User: The target is a bacterial HpcH/HpaI aldolase/citrate lyase domain-containing protein, with this sequence: MELRPNRVKRKLAAGENAIVVSGLVHADAIDAFGPIGADGIWLEGEHGGVDAAELGNLTRACDIWGMTSVARINANDQGLIYRTLDRGAQGIVVPHVNNRSEVQNVIAGGKFPPIGKRGYFPSRQSYGVNDFYEQANNETLLVV

The starting design is a 68-residue minibinder: SARDRRLYRVRVTFKLRHDGVASEPAEMDFYAIARSPADAAADVREFFVRNVFFMGKGEPDFVSSRVV

Backbone model:
């Protein structure tokens, strides 16, 4: 079984622009944007918002419609990065990254060896996926 | 190339029309990954005008889109 594709990342690789809709906090609202052709959903998870349990439901709604879930976090923290990915996010936006060392820290948290240092935790993305480390490294979008 | 693209936050300003009466301006933010701010704003405008509607809440009248 192949890992679920990252629509935004694949459109960018094909030379296309991508549109990510923000301001949605309920799975029902996310469902409305699936049929109309949004590429991704911006999940603002830092204030009054999505915790790990809620994040899983929102990313599941994105997955149903083949939309990329793009989660904004508020710190360049490797643990926060991979825990967010473990809840099904396909993209991570890390603010205030200004130099090579800070970029390398994002990569370390967001990519599996040999590219980064992301630790494995079994989650719905990995179930039934052969070569999960390689496929996840190919699909995961890190934005700085 | 695909590597020339950047993430832009694009703010759409619009009004909702109920029975011919326009609301106060409202805003909605989009993120676009595009080659330039101008492309991002244009892409978001086209997406909004063609695809975004608020069932039972009025018709959206596009006012502007701008990178913020």
């Amino acid at each position: 079984m192949e890992l679920r594709p990252n629509r935004v990342k694949r459109k960018l690789a094909a030379g296309e622009n991508a549109i990510v809709v923000s301001g949605l906090v309920h799975a029902d609202a996310i469902d409305a944007f699936g049929p109309i052709g949004a590429d991704g959903i911006w999940l603002e998870g830092e204030h009054g918002g999505v915790d790990a349990a809620e994040l899983g439901n929102l990313t599941r709604a994105c997955d149903i419609w083949g939309m990329t879930s793009v989660a904004r976090i508020n710190a360049n923290d490797q643990g926060l990065i991979y825990r967010t990915l473990d809840r099904g996010a396909q993209g991570i936006v890390v603010p205030h990254v200004n130099n090579r060392s800070e970029v390398q820290n994002v990569i370390a948290g967001g990519k599996f060896p040999p590219i980064g240092k992301r630790g494995y935790f079994p989650s719905r993305q990995s179930y039934g996926v052969n070569d999960f480390y390689e496929q996840a490294n190919n699909e995961t979008l890190l934005v700085v | 190339s695909a590597r020339d693209r950047r993430l832009y936050r694009v703010r759409v300003t619009f009004k909702l029309r109920h029975d011919g009466v326009a609301s106060e301006p409202a805003e909605m933010d989009f993120y676009a990954i595009a080659r330039s701010p101008a492309d991002a704003a244009a892409d978001v405008r086209e997406f909004f005008v063609r695809n975004v509607f608020f069932m039972g809440k009025g018709e959206p009248d596009f006012v502007s889109s701008r990178v913020v």

How does it sit on the target?

Model: Every structure and binding effect described here comes from computation, not measurement. The binder's second strand runs alongside the target, with binder I33, Y31 and D29 forming backbone hydrogen bonds to target A18, V20 and S22. The binder's helix rests on the neighbouring surface around target I19 and I36, and a binder loop reaches target G15 to N17.

User: What does the mutation D29E do in the first round?

Model: Predicted binding is about the same. Binder D29 pairs backbone to backbone with target S22. The longer glutamate loses that pairing but keeps another backbone hydrogen bond to S22, along with the negative charge. The starting design remains the running best.

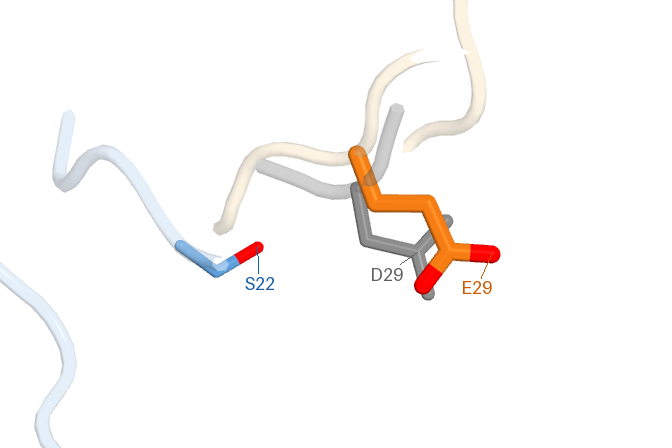
D29E beside target S22, with the old side chain gray, the new one orange and target residues blue. Each close-up shows one of several predicted models, with close polar atoms joined by dashes; only those that persist from model to model count as bonds in the text.

User: What about A32M, on the same strand?

Model: The prediction comes out level. The binder's alanine only grazes target A18 and I19. Methionine finds no lasting contact and the binder sits differently, so the added bulk brings no evident benefit.

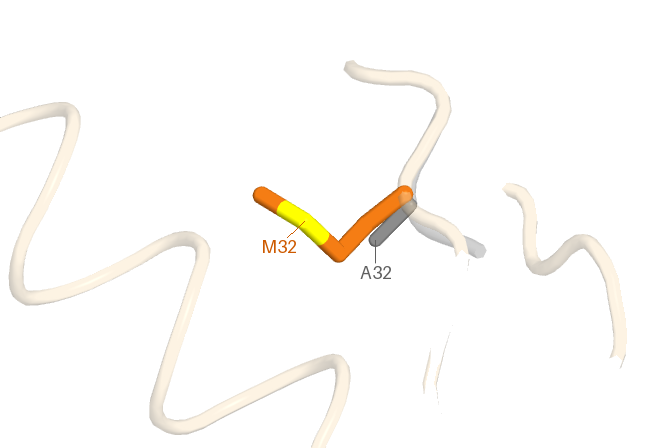
A32M, with the old binder laid onto the new pose and no target residue near enough to draw.

User: And F47V, in the binder's helix?

Model: It is predicted to weaken binding. F47 covers a nonpolar patch made of target I19, I36, G37 and A38. With valine, the binder cannot be placed reliably. Valine is probably too short to span the patch, and its branched shape is also less suited to a helix.

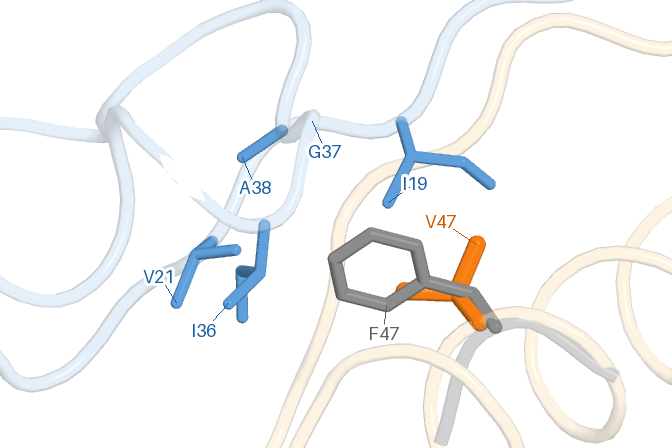
F47V laid onto the earlier pose, with target I19, V21, I36, G37 and A38.

User: How does M28N fare?

Model: It makes no real difference to predicted binding. Binder M28 lies against target F33, whereas asparagine hydrogen-bonds to the backbone of target S22. Binder F47 also gains target V21 and loses G37. The new polar contact may offset the lost hydrophobic one.

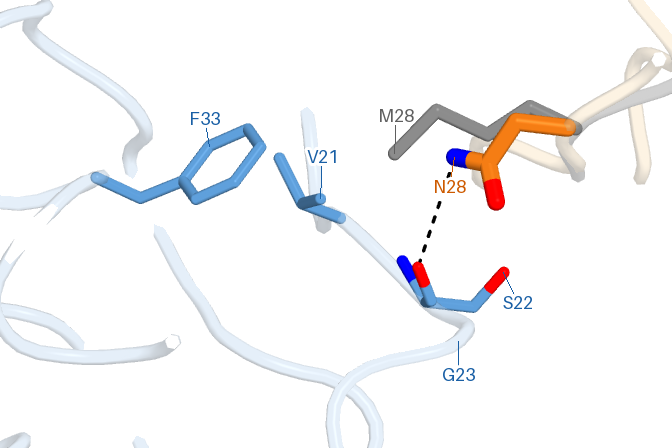
M28N with target V21, S22, G23 and F33.

User: What happens with L7F, on the binder's first strand?

Model: The predicted effect is neutral. Leucine touches target W42, and phenylalanine keeps that contact while reaching target V143 too. Either hydrophobic side chain seems to serve, and L7 stays.

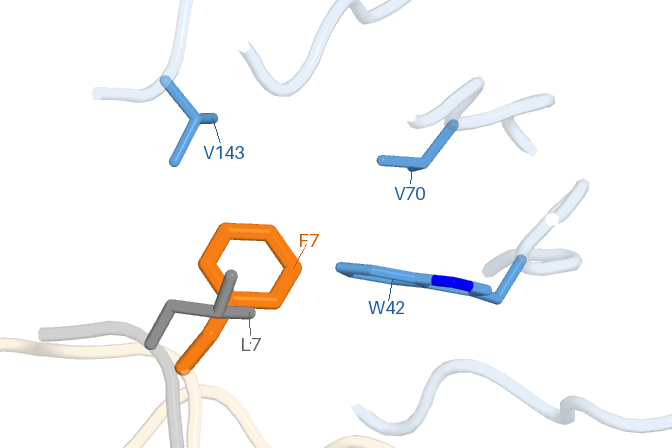
L7F with target W42, V70 and V143.

User: What about D29N?

Model: This one comes out behind in the prediction. The aspartate version bonds to target S22, while the asparagine version has no dependable placement. Since glutamate is tolerated, the negative charge may matter, but binder D29 makes its contacts through its backbone, so they don't explain the loss.

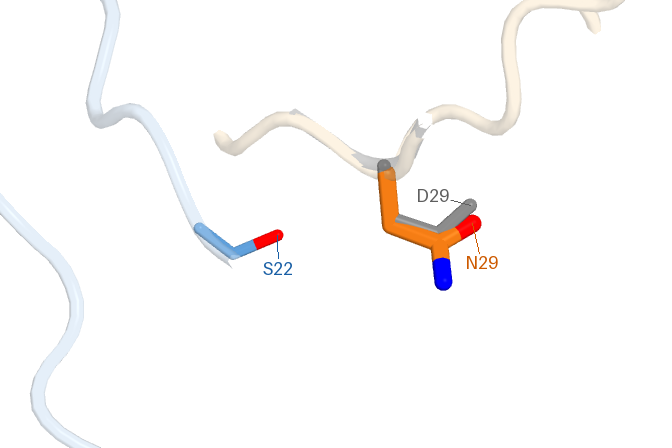
D29N laid onto the earlier pose, with target S22.

User: And N51E, in the binder's helix?

Model: Predicted binding hardly moves. Asparagine and glutamate both rest against target I36, and the new negative charge finds no bonding partner.

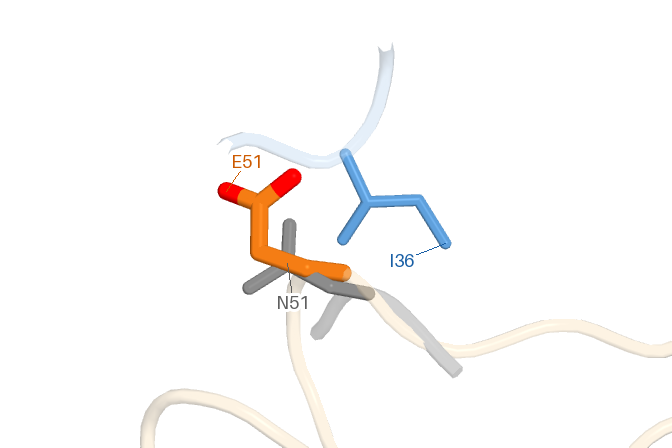
N51E beside target I36.

User: What does R5W do?

Model: Its predicted effect is negative. From its loop, binder R5 lies along target G15 and E16, hydrogen-bonding to their backbone and to target N17. With tryptophan, the binder's position becomes uncertain. A rigid ring with a single donor probably cannot replace arginine's flexible reach and several donors. The starting design is still the running best.

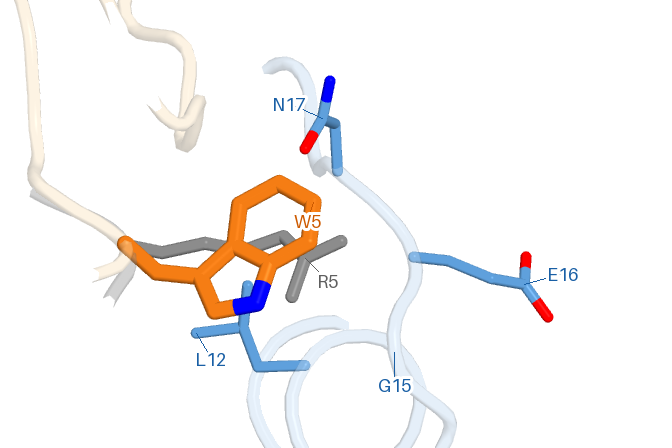
R5W laid onto the earlier pose, with target L12, G15, E16 and N17.

User: How about I33F, on the binder's second strand?

Model: It is predicted to strengthen binding by a large margin. Isoleucine touches only target L12 with its side chain. Phenylalanine reaches target V8, L12, A18, V20 and V143 while keeping the backbone pairing with A18, so it appears to fill a hydrophobic pocket that isoleucine leaves partly empty. Binder R5 also settles against target N17, and binder D39 gains a hydrogen bond to it. I33F is carried forward as the running best.

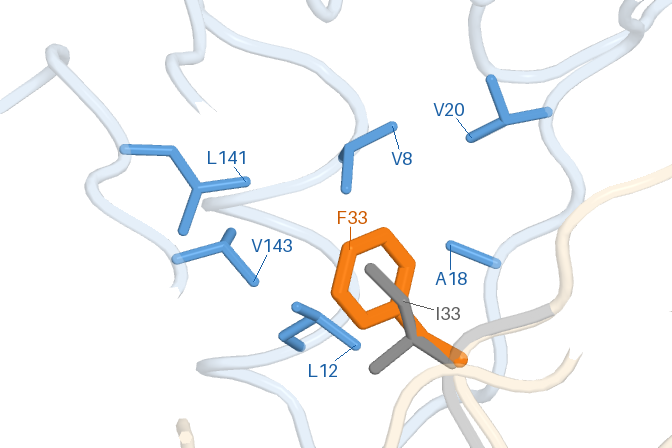
I33F with target V8, L12, A18, V20, L141 and V143.

User: On that design, what does D43F do?

Model: The two are about even in the prediction. Binder D43 hydrogen-bonds to target N17 and touches I19. Phenylalanine gives up the bond and lies across target N17, A18 and I19, while binder F30 and V44 also meet I19. The extra packing may simply balance the lost bond, and D43 stays.

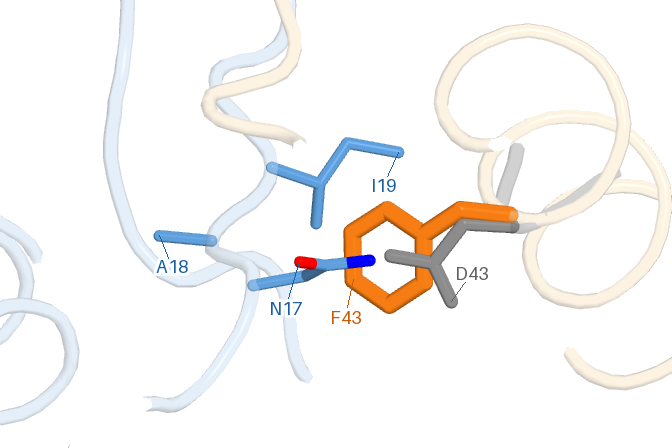
D43F with target N17, A18 and I19.

User: And M28E?

Model: It comes out behind the running best in the prediction. The methionine's contact with target F33 goes, and glutamate merely brushes target S22. Binder D29 loses its backbone pairing with S22, and binder F47 trades target G37 for V21. Unlike asparagine in the earlier round, glutamate supplies no replacement hydrogen bond, which may explain the difference.

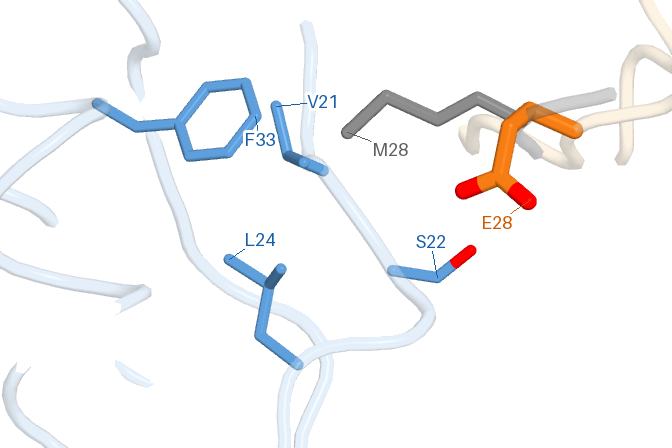
M28E with target V21, S22, L24 and F33.

User: What happens with F47K?

Model: The predicted effect is strongly negative. Lysine keeps the contact with target I19 but loses I36, G37 and A38, and a new contact between binder M55 and target A32 does not compensate. A thin, charged side chain is likely a poor cover for this nonpolar patch.

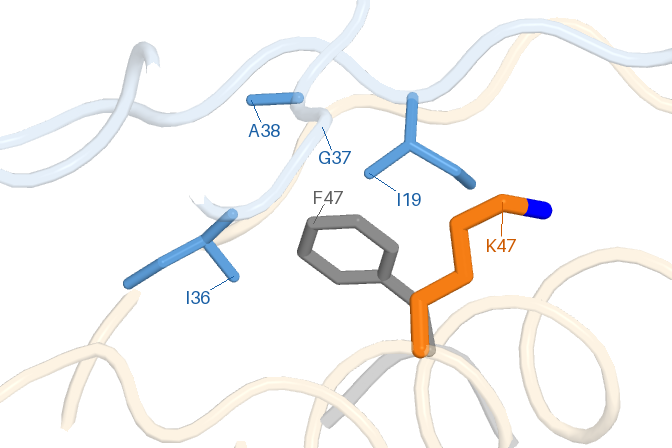
F47K with target I19, I36, G37 and A38.

User: What about F33Y in the binder?

Model: It is predicted to weaken binding sharply. Tyrosine retains target V8, L12 and the backbone pairing with A18, but loses phenylalanine's contacts with target V20 and V143. Binder D39 also loses its bond to target N17. The only chemical difference is a hydroxyl, which suggests the pocket has neither room nor a partner for it.

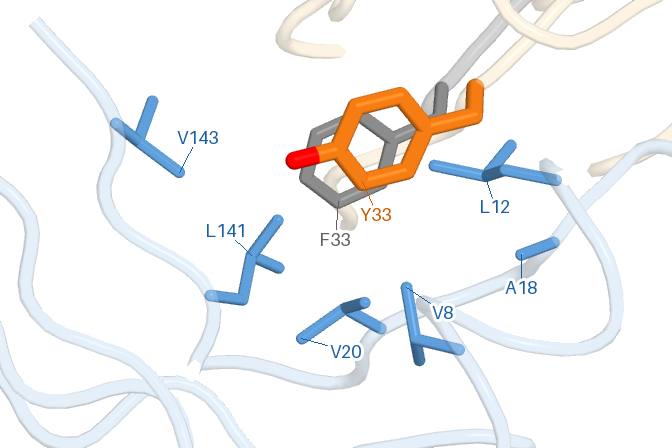
F33Y with target V8, L12, A18, V20, L141 and V143.

User: How does F47L compare?

Model: It draws level with the running best in the prediction. Leucine covers the same target residues as phenylalanine: I19, I36, G37 and A38. Binder F30 gains a contact with I19, and binder R50 bonds to the I36 backbone. Taken with valine and lysine, this suggests the patch needs a hydrophobic side chain with enough reach, aromatic or not. F47 stays.

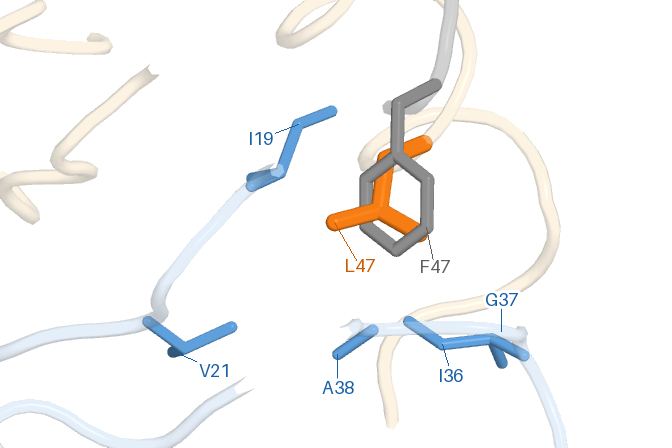
F47L with target I19, V21, I36, G37 and A38.

User: And Y31K?

Model: That mutation comes out far behind in the prediction. Binder Y31 lies against target S22 and W42. Lysine keeps the backbone pairing with target V20 and still touches W42, but loses S22. The broad ring probably fits this surface better than a flexible, charged chain, and strand pairing alone seems insufficient.

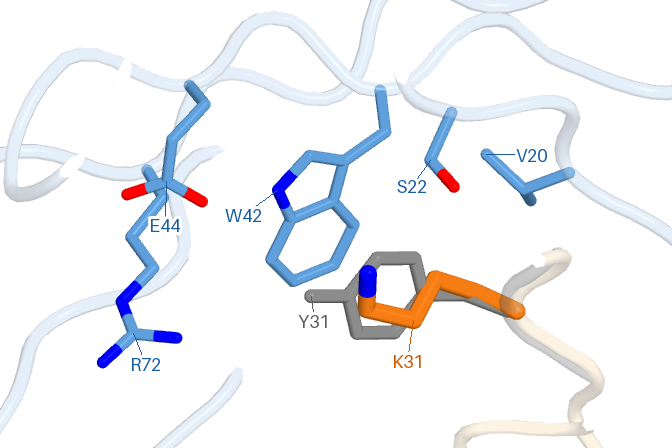
Y31K with target V20, S22, W42, E44 and R72.

User: What does N51D do?

Model: It leaves predicted binding essentially unchanged. In the running best, binder N51 only skims target I36, and aspartate does the same. Binder D43 picks up a contact with target N17, to no clear effect. As with glutamate, the acid finds no partner.

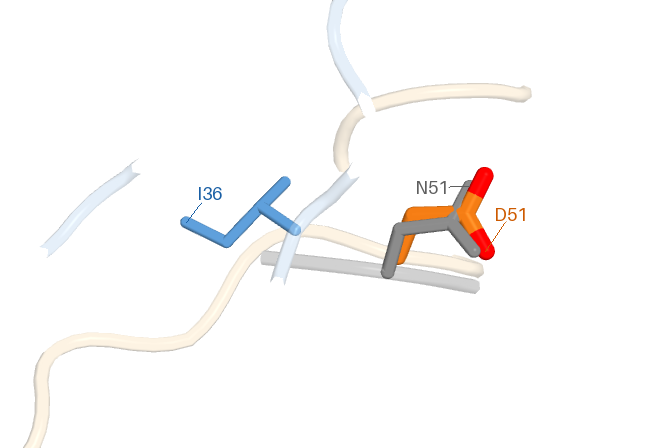
N51D beside target I36.

User: And N51R?

Model: The predicted effect is positive. Where asparagine hardly reaches target I36, arginine lies against it and hydrogen-bonds to the backbone of target P35 and I36. Its length and donor groups probably let it engage carbonyls that asparagine falls short of and the acids cannot donate to. N51R joins I33F in the running best.

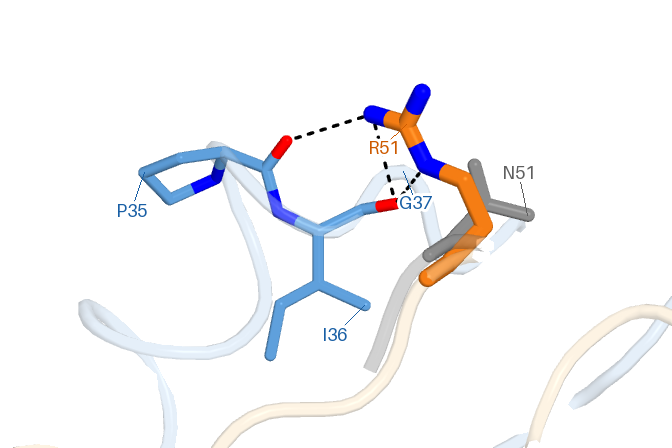
N51R with target P35, I36 and G37.

User: Which design is best overall?

Model: The one carrying I33F and N51R, which comes out far ahead of the start in the prediction and has a confidently modelled interface. Its sequence is: SARDRRLYRVRVTFKLRHDGVASEPAEMDFYAFARSPADAAADVREFFVRRVFFMGKGEPDFVSSRVV

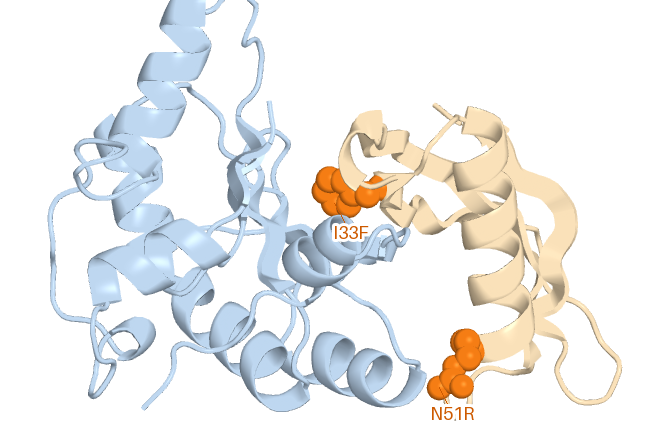
The whole final complex, with the target pale blue, the binder pale orange and the side chains that differ from the start as orange spheres.

User: So what does this target want from a binder?

Model: The predictions favor a strand paired with target A18, V20 and S22, flanked by well-fitted side chains. Binder position 33 does best with phenylalanine in the pocket of target V8, L12, A18, V20 and V143. Position 47 suits phenylalanine or leucine over target I19 and I36 to A38, and position 31 favors tyrosine against target S22 and W42. At the edges, arginines at binder positions 5 and 51 donate hydrogen bonds to the target's backbone, at G15 and E16 and at P35 and I36 respectively.

Binder position 29 accepts either acid, while positions 7 and 43 tolerate phenylalanine without a predicted gain. The substitutions to avoid are tyrosine at 33, lysine at 31 or 47, valine at 47, tryptophan at 5, glutamate at 28 and asparagine at 29. Overall, the predictions favor filling the hydrophobic pocket closely, keeping charge off the nonpolar patch and giving exposed backbone carbonyls a donor long enough to reach them.